# Point mutations in a minibinder against a Bacillales PIN domain-containing protein

Target sequence: MSLMYRDPPKVLIDTTVLCGAIRRPGGVNERILKLGRTDLLYQPVISKLCLLEFYRKALEGLRQVTFTPDEIETFIHYMISPILDLHPPVNSAVGRYSIETVIREHRPLKEVLELLSGYSIEEADDFAISSELKEPLHQFDQNDFHVWITAVQAECDLIVTSNTKRFPKQIGTIKRIHPSDFYRLMIEDSSK

Starting binder sequence: MKFSEKLRKPLKKIKRRIDDEEMIFILLVIVFKRHGVDFTDEEVEELAERMANSPDDDFIDELV

Here is the predicted structure of the unmutated complex.
């Protein structure tokens, strides 16, 4: 895989990176976020839906750890807002509802993701065909459709995610990459 | 240490947006390699420390 599609590459940072960063300060996910503050190695893209998903997952608990709203908001202020100042969060452009409306209604997370993605399975299959996807969308976890759709619509080169189950390695020209591999690629490739 | 004018913007961006000396060091190495700047690790370590501890980015204007 080459990070030279554009210089710097446009990279979608998904919910798993945000969750990993709050859970393990000093770890690879936190370092990826810090690198994204400058646009020198990559151009970060973060969606409003991934931010919502992150907030709710941190409140519900990440493995053995839960976070208070104050802890989550402090993390957003310190770790995420510097990115968002340069790169305002993108909408999941195919959603049928505003994220604010769905939050106000306190719906279950799965239902929220379905409403905000805006796709039925049939519509997602049509989108996959028009986006030159090599595999049918029934191989995706339906709750992750919004990640790929957002990456396509924002014209990302990469998706950084720890999610490898029912999450294809590539759709068209867009590849997913594990955070550890992405960080290594950023640091090692640029150092050569 | 003096740099070309092309480095002013990247150096100020690093200073303004990164407060972690290790991350500053990593970014400086990459930026210098991209611009063909010769450097030693000691020179970059010293600059990274200065960037992490300086209250503003005015000193960068002296380096360009």
């Amino acid at each position: 895989m080459s990070l030279m599609y554009r210089d710097p590459p446009k990279v979608l940072i998904d919910t798993t990176v945000l969750c990993g960063a709050i859970r393990r300060p000093g770890g690879v996910n936190e370092r990826i976020l810090k690198l994204g503050r400058t646009d020198l190695l990559y151009q970060p893209v973060i969606s409003k839906l991934c931010l919502l998903e992150f907030y709710r997952k941190a409140l519900e608990g990440l493995r053995q750890v839960t976070f208070t709203p104050d802890e989550i908001e402090t993390f957003i202020h310190y770790m995420i807002s510097p990115i968002l100042d340069l790169h305002p969060p993108v909408n999941s452009a195919v959603g049928r509802y505003s994220i604010e409306t769905v939050i106000r209604e306190h719906r279950p997370l799965k239902e929220v993701l379905e409403l905000l993605s805006g796709y039925s399975i049939e519509e997602a299959d049509d989108f996959a065909i028009s986006s030159e996807l090599k595999e049918p969308l029934h191989q995706f976890d339906q709750n992750d459709f919004h990640v790929w759709i957002t990456a396509v619509q924002a014209e990302c080169d990469l998706i950084v995610t720890s999610n490898t189950k029912r999450f294809p390695k590539q759709i068209g020209t867009i590849k997913r990459i594990h955070p550890s591999d992405f960080y290594r690629l950023m640091i090692e490739d640029s150092s050569k | 240490m003096k740099f070309s004018e092309k480095l002013r913007k990247p150096l100020k961006k690093i200073k303004r947006r990164i407060d972690d000396e290790e991350m500053i060091f990593i970014l400086l190495v990459i930026v210098f390699k991209r611009h063909g700047v010769d450097f030693t690790d000691e020179e970059v370590e010293e600059l990274a420390e200065r960037m992490a501890n300086s209250p503003d980015d005015d000193f960068i204007d002296e380096l360009v």

The site on this PIN domain-containing protein included basic R31, K34 and R37, the neighboring T38, and hydrophobic L35, L40, L41 and L86. The 64-residue binder met it with helix 1, helix 2 and the loop between them.

All structures and outcomes here were computed, not measured. Each step mutated the reference, the best design up to that point. Residues belong to the binder unless marked as the target's.

## Step 1: D20→E

Loop residue D20 formed a salt bridge with target K34. In terms of predicted binding, D20→E made the binder far inferior to the reference. No reliable pose emerged. Since the charge was preserved, the extra methylene may have misplaced the carboxylate or disturbed the loop.

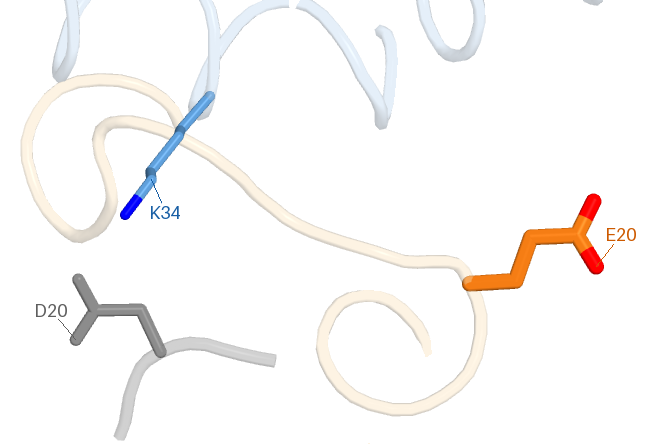
D20→E overlaid on the reference pose near target K34, with the old side chain gray, the new one orange and target residues blue. In every panel, a dashed line is a polar contact in that particular model; the text counts only contacts that most of the models share.

## Step 2: I18→Y

I18, in the loop, rested against target R37 and T38. The I18→Y variant looked like a worse binder in the model. Tyrosine contacted target K34 and R37 and hydrogen-bonded to the target backbone at K34 and L35. However, its T38 contact disappeared and R17 and M23 lost some packing, suggesting that the ring displaced its neighbors.

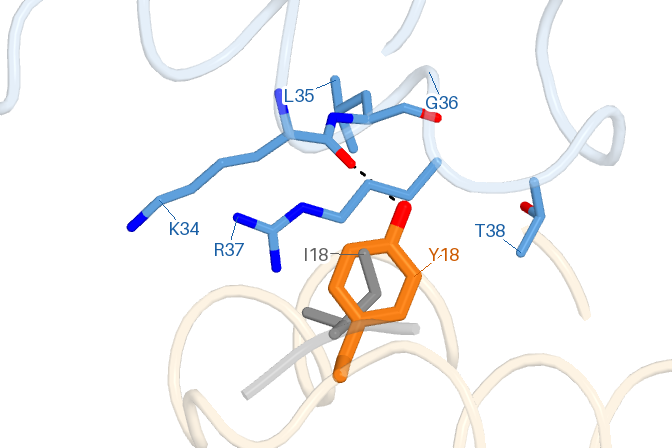
I18→Y with target K34, L35, R37 and T38.

## Step 3: E22→R

E22, in helix 2, paired with target R31. When evaluated, E22→R hurt predicted binding. The salt bridge gave way to adjacent positive charges, and new contacts between K33 and the target's termini apparently did not compensate.

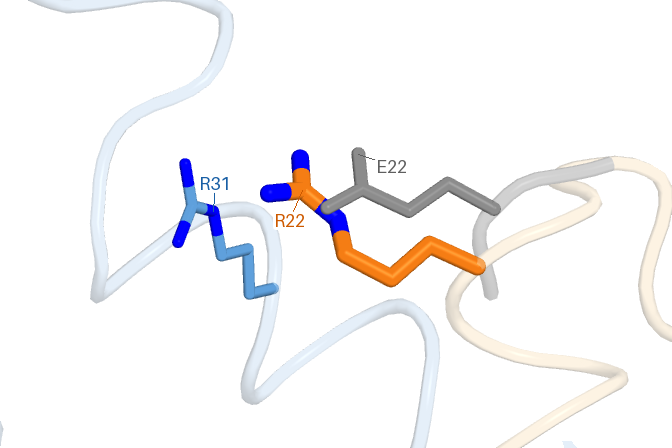
E22→R beside target R31.

## Step 4: R17→M

R17, in helix 1, lay against target R37, T38 and L86 and hydrogen-bonded to the backbone of target P82. R17→M probably impaired binding, according to the model. Methionine retained only target R37, through packing and a backbone hydrogen bond, suggesting that arginine's reach and polar tip mattered.

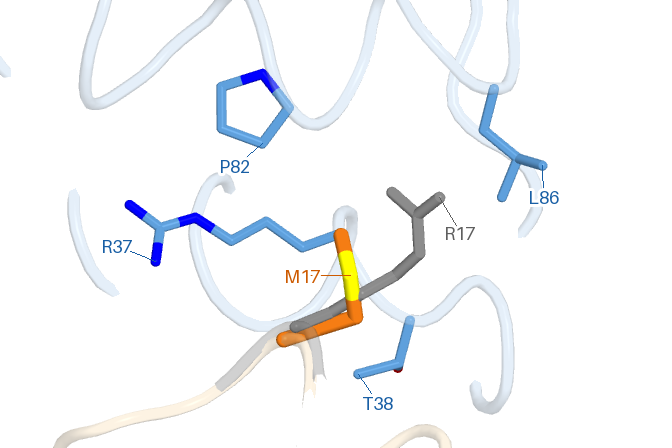
R17→M with target R37, T38, P82 and L86.

## Step 5: I18→L and K33→R

I18 contacted target R37 and T38, while K33, in helix 2, touched target S191 and hydrogen-bonded to its backbone. Together, the mutations improved predicted affinity, and this variant became the reference. L18 sat against target K34 and T38, R33 only grazed target D189 and S191, and L27 gained contact with target T38. Closer packing around that threonine may have helped, but neither mutation was tested alone.

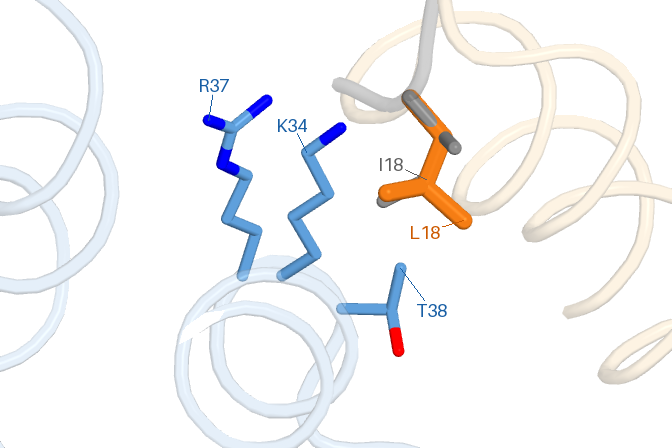
I18→L with target K34, R37 and T38.

## Step 6: D19→N

Loop residue D19 made only marginal contact with target R37. Following D19→N, predicted binding was sharply reduced, with no dependable pose. So faint a contact did not explain this, although the negative charge may have complemented the basic surface nearby.

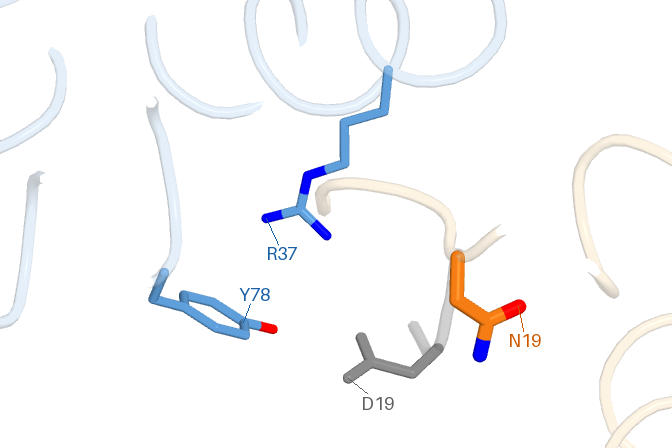
D19→N overlaid on the reference pose near target R37 and Y78.

## Step 7: R17→A

R17 still spanned target R37, T38 and L86. For modelled binding, R17→A left the binder inferior to the reference. Like methionine, alanine held only target R37, and L18 also lost target T38. Arginine thus seemed to support packing beyond its own position.

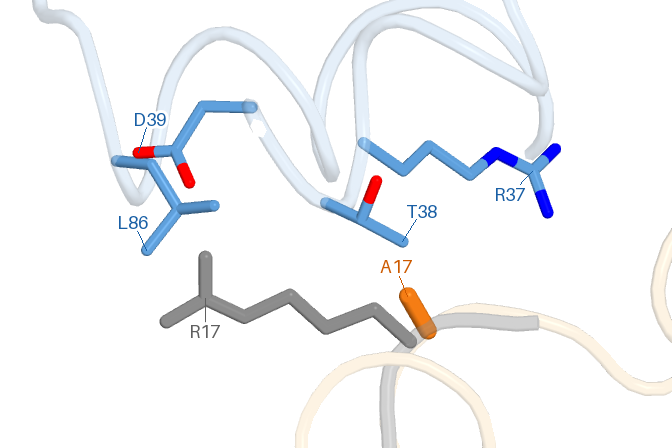
R17→A with target R37, T38 and L86.

## Step 8: M23→W and I26→W

In helix 2, M23 packed against target R31, K34 and L35, while I26 brushed target R31, Y183 and I187. The double mutant looked like a far worse binder in the prediction and could not be placed with confidence. Two indole rings plausibly crowded the interface, though their effects were not separated.

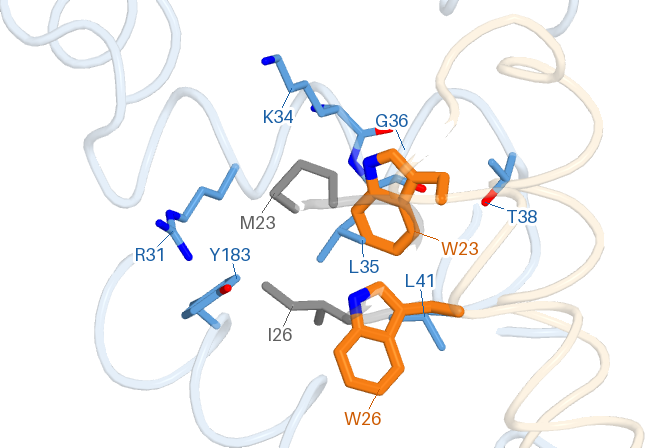
M23→W and I26→W overlaid on the reference pose near target R31, K34, L35 and Y183.

## Step 9: I24→K

I24, in helix 2, had no persistent contact with the target. On evaluation, I24→K hurt predicted binding. Lysine made no lasting contact either, while D19 gained a salt bridge to target R37 and R34 reached target Y5. These contacts did not explain the decline; losing a hydrophobic side chain may have unsettled the binder's fold.

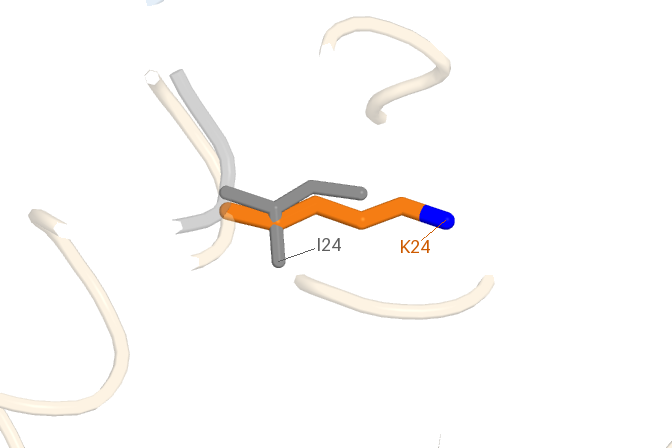
I24→K, with no target residue close enough to draw.

## Step 10: I30→W and R33→H

I30, in helix 2, packed against target L41 and I187, and R33 skimmed target D189 and S191. The pair probably impaired binding severely, as modelled, and yielded no credible pose. Tryptophan may have been too large for that hydrophobic patch, but histidine could also have contributed.

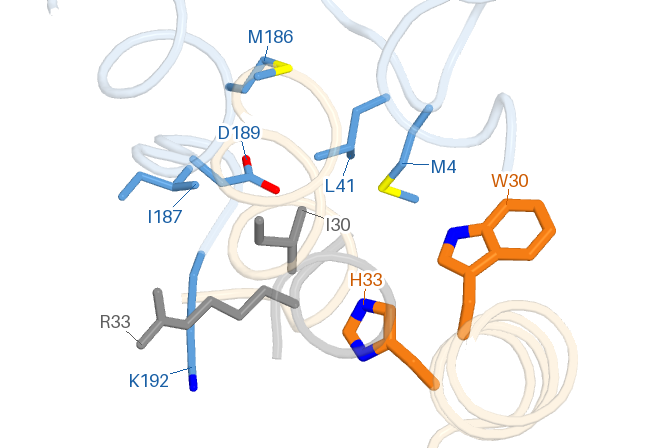
I30→W and R33→H overlaid on the reference pose near target L41, I187 and D189.

## Step 11: L18→F

L18 sat against target K34 and T38. L18→F greatly weakened predicted affinity, leaving the pose uncertain. Together with the tyrosine result, this suggested a space ill suited to aromatic rings, with phenylalanine also lacking tyrosine's hydrogen-bonding hydroxyl.

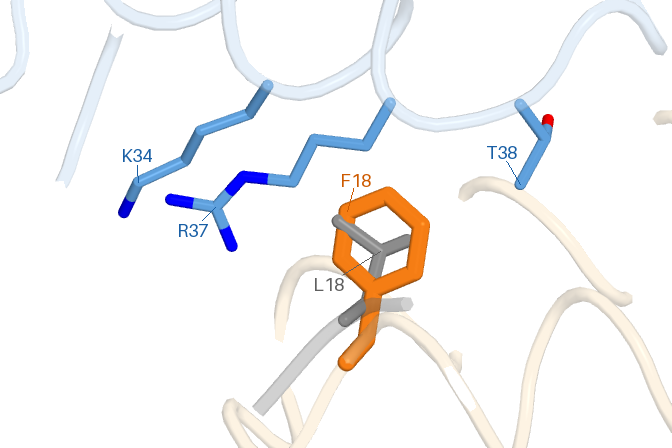
L18→F with target K34, R37 and T38.

## Step 12: R17→D and R33→G

R17 covered target R37, T38 and L86, whereas R33 lightly touched target D189 and S191. Following these mutations, predicted binding fell steeply, and no pose was trustworthy. Aspartate lacks arginine's reach and glycine can destabilize a helix, so either could have been responsible.

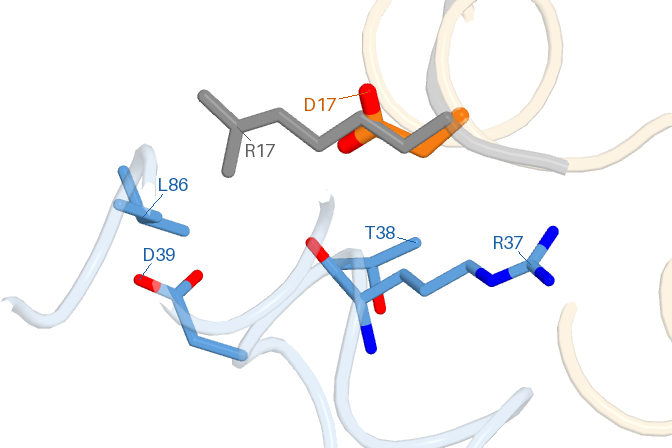
R17→D with target R37, T38 and L86.

## Step 13: R17→E

R17 again started against target R37, T38 and L86. In predicted binding, R17→E made the binder far inferior to the reference. Glutamate contacted target R37 and T38 and formed a salt bridge with that arginine, while R33 gained a hydrogen bond to the backbone of target S191. However, the target L86 contact and the bridge from D20 to target K34 were lost, which likely outweighed the gains.

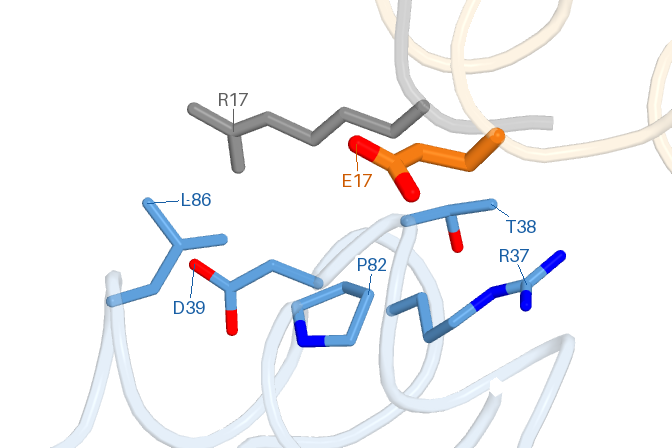
R17→E with target R37, T38, P82 and L86.

## Step 14: I30→V

I30 lay against target L41 and I187. The I30→V variant looked like a better binder in the model and became the reference. Valine kept both contacts, and R34 gained a hydrogen bond to the backbone of target M186. The smaller side chain may have let helix 2 settle closer.

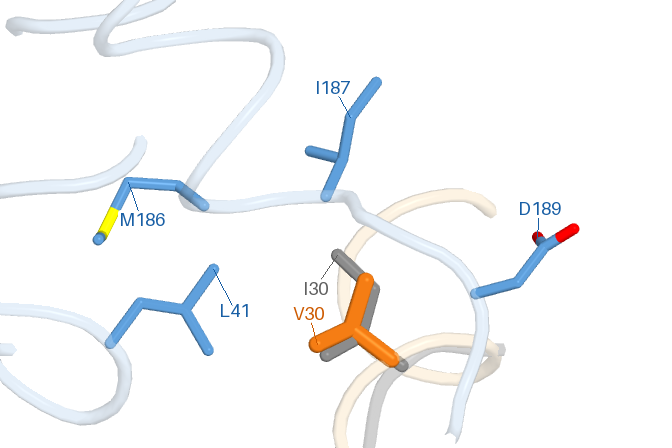
I30→V with target L41, M186 and I187.

## Step 15: V31→I

V31, in helix 2, just reached target L40. When evaluated, V31→I helped predicted binding and was carried into the reference. Isoleucine packed against that leucine, although R34 lost contact with target L3. The added carbon likely filled a hydrophobic gap.

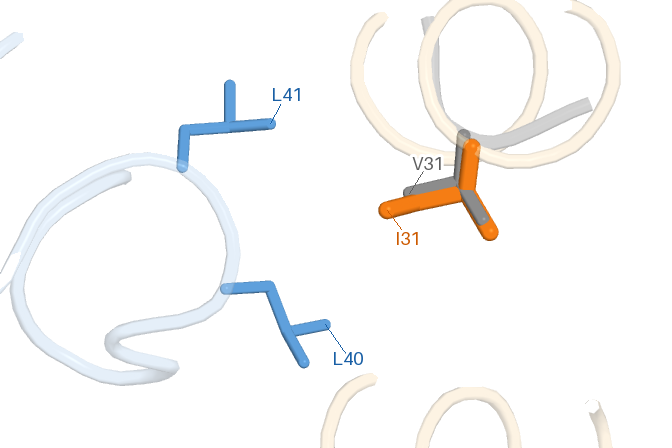
V31→I with target L40 and L41.

## Step 16: V30→G

V30 rested on target L41 and I187. By the prediction, V30→G probably impaired binding heavily. Glycine kept only a trace of contact with target L41, and L27 lost target T38. Gains by I26 at target L35 and R34 at the target L40 backbone seemingly could not offset the missing side chain or a more flexible helix.

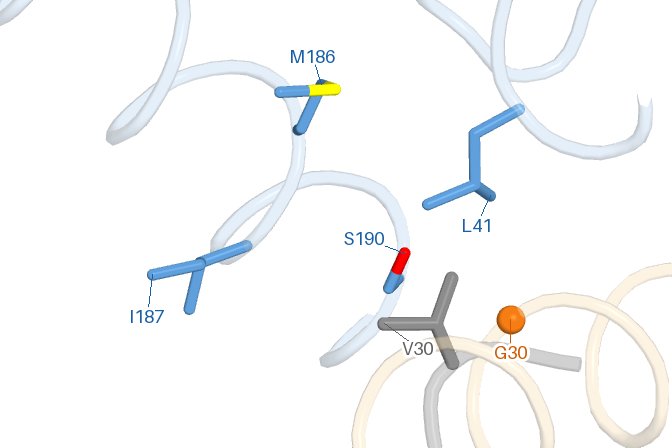
V30→G with target L41, M186 and I187.

## Step 17: E22→Q

E22 retained its salt bridge with target R31. E22→Q markedly weakened predicted affinity and gave no convincing pose. Glutamine has a similar size but no charge, so both mutations here pointed to a need for the carboxylate. The contacts did not explain why glutamine's penalty exceeded arginine's.

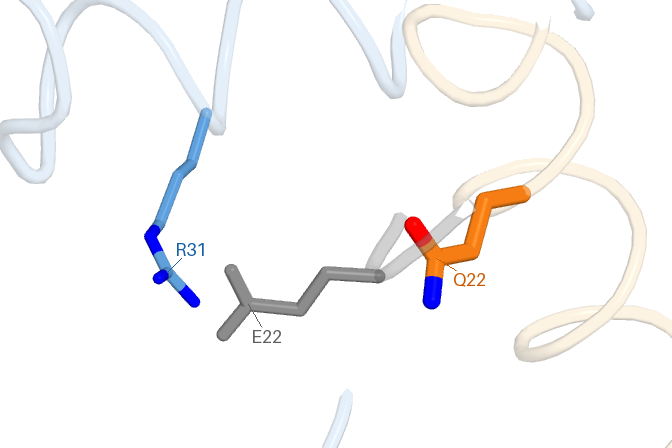
E22→Q overlaid on the reference pose beside target R31.

## Final design

Final binder sequence: MKFSEKLRKPLKKIKRRLDDEEMIFILLVVIFRRHGVDFTDEEVEELAERMANSPDDDFIDELV

The best design came from step 15 and carried I18→L, K33→R, I30→V and V31→I. It was predicted to bind far better than the starting binder, with a confidently modelled interface.

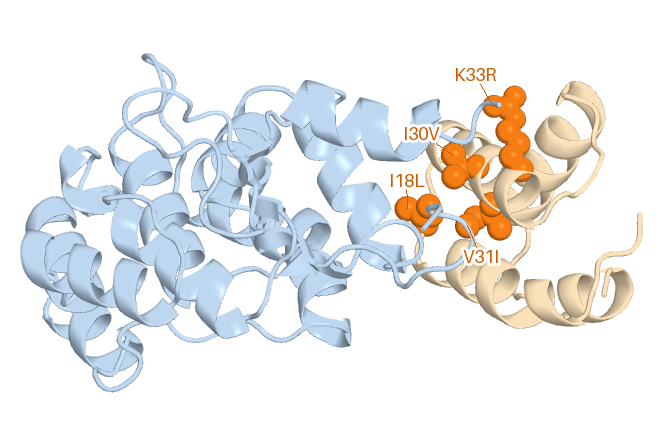
The final complex, with the target pale blue, the binder pale orange and side chains differing from the start as orange spheres.

## What the predictions favored

The predictions favored a hydrophobic center bordered by charged residues. Aspartate at 20 and glutamate at 22 paired with target K34 and R31, and aspartate at 19 outperformed its amide. Arginine was preferred at 17, where it spanned target R37, T38 and L86 and hydrogen-bonded to the target backbone at R37 and P82.

Aliphatic side chains of matched size suited the center: leucine at 18 against target K34 and T38, valine at 30 against target L41 and I187, and isoleucine at 31 against target L40. P10, K13, I14, M23, I26 and L27 completed the packing, with K13 also pairing with target D39, though none was mutated alone. The contribution of R33 remained unresolved.

The predictions argued against aromatics at 18, glycine at 30, lysine at 24, replacing R17, lengthening D20, and removing the negative charge at 19 or 22. Tryptophans at 23, 26 and 30 also fared poorly, but were tested only in double mutants.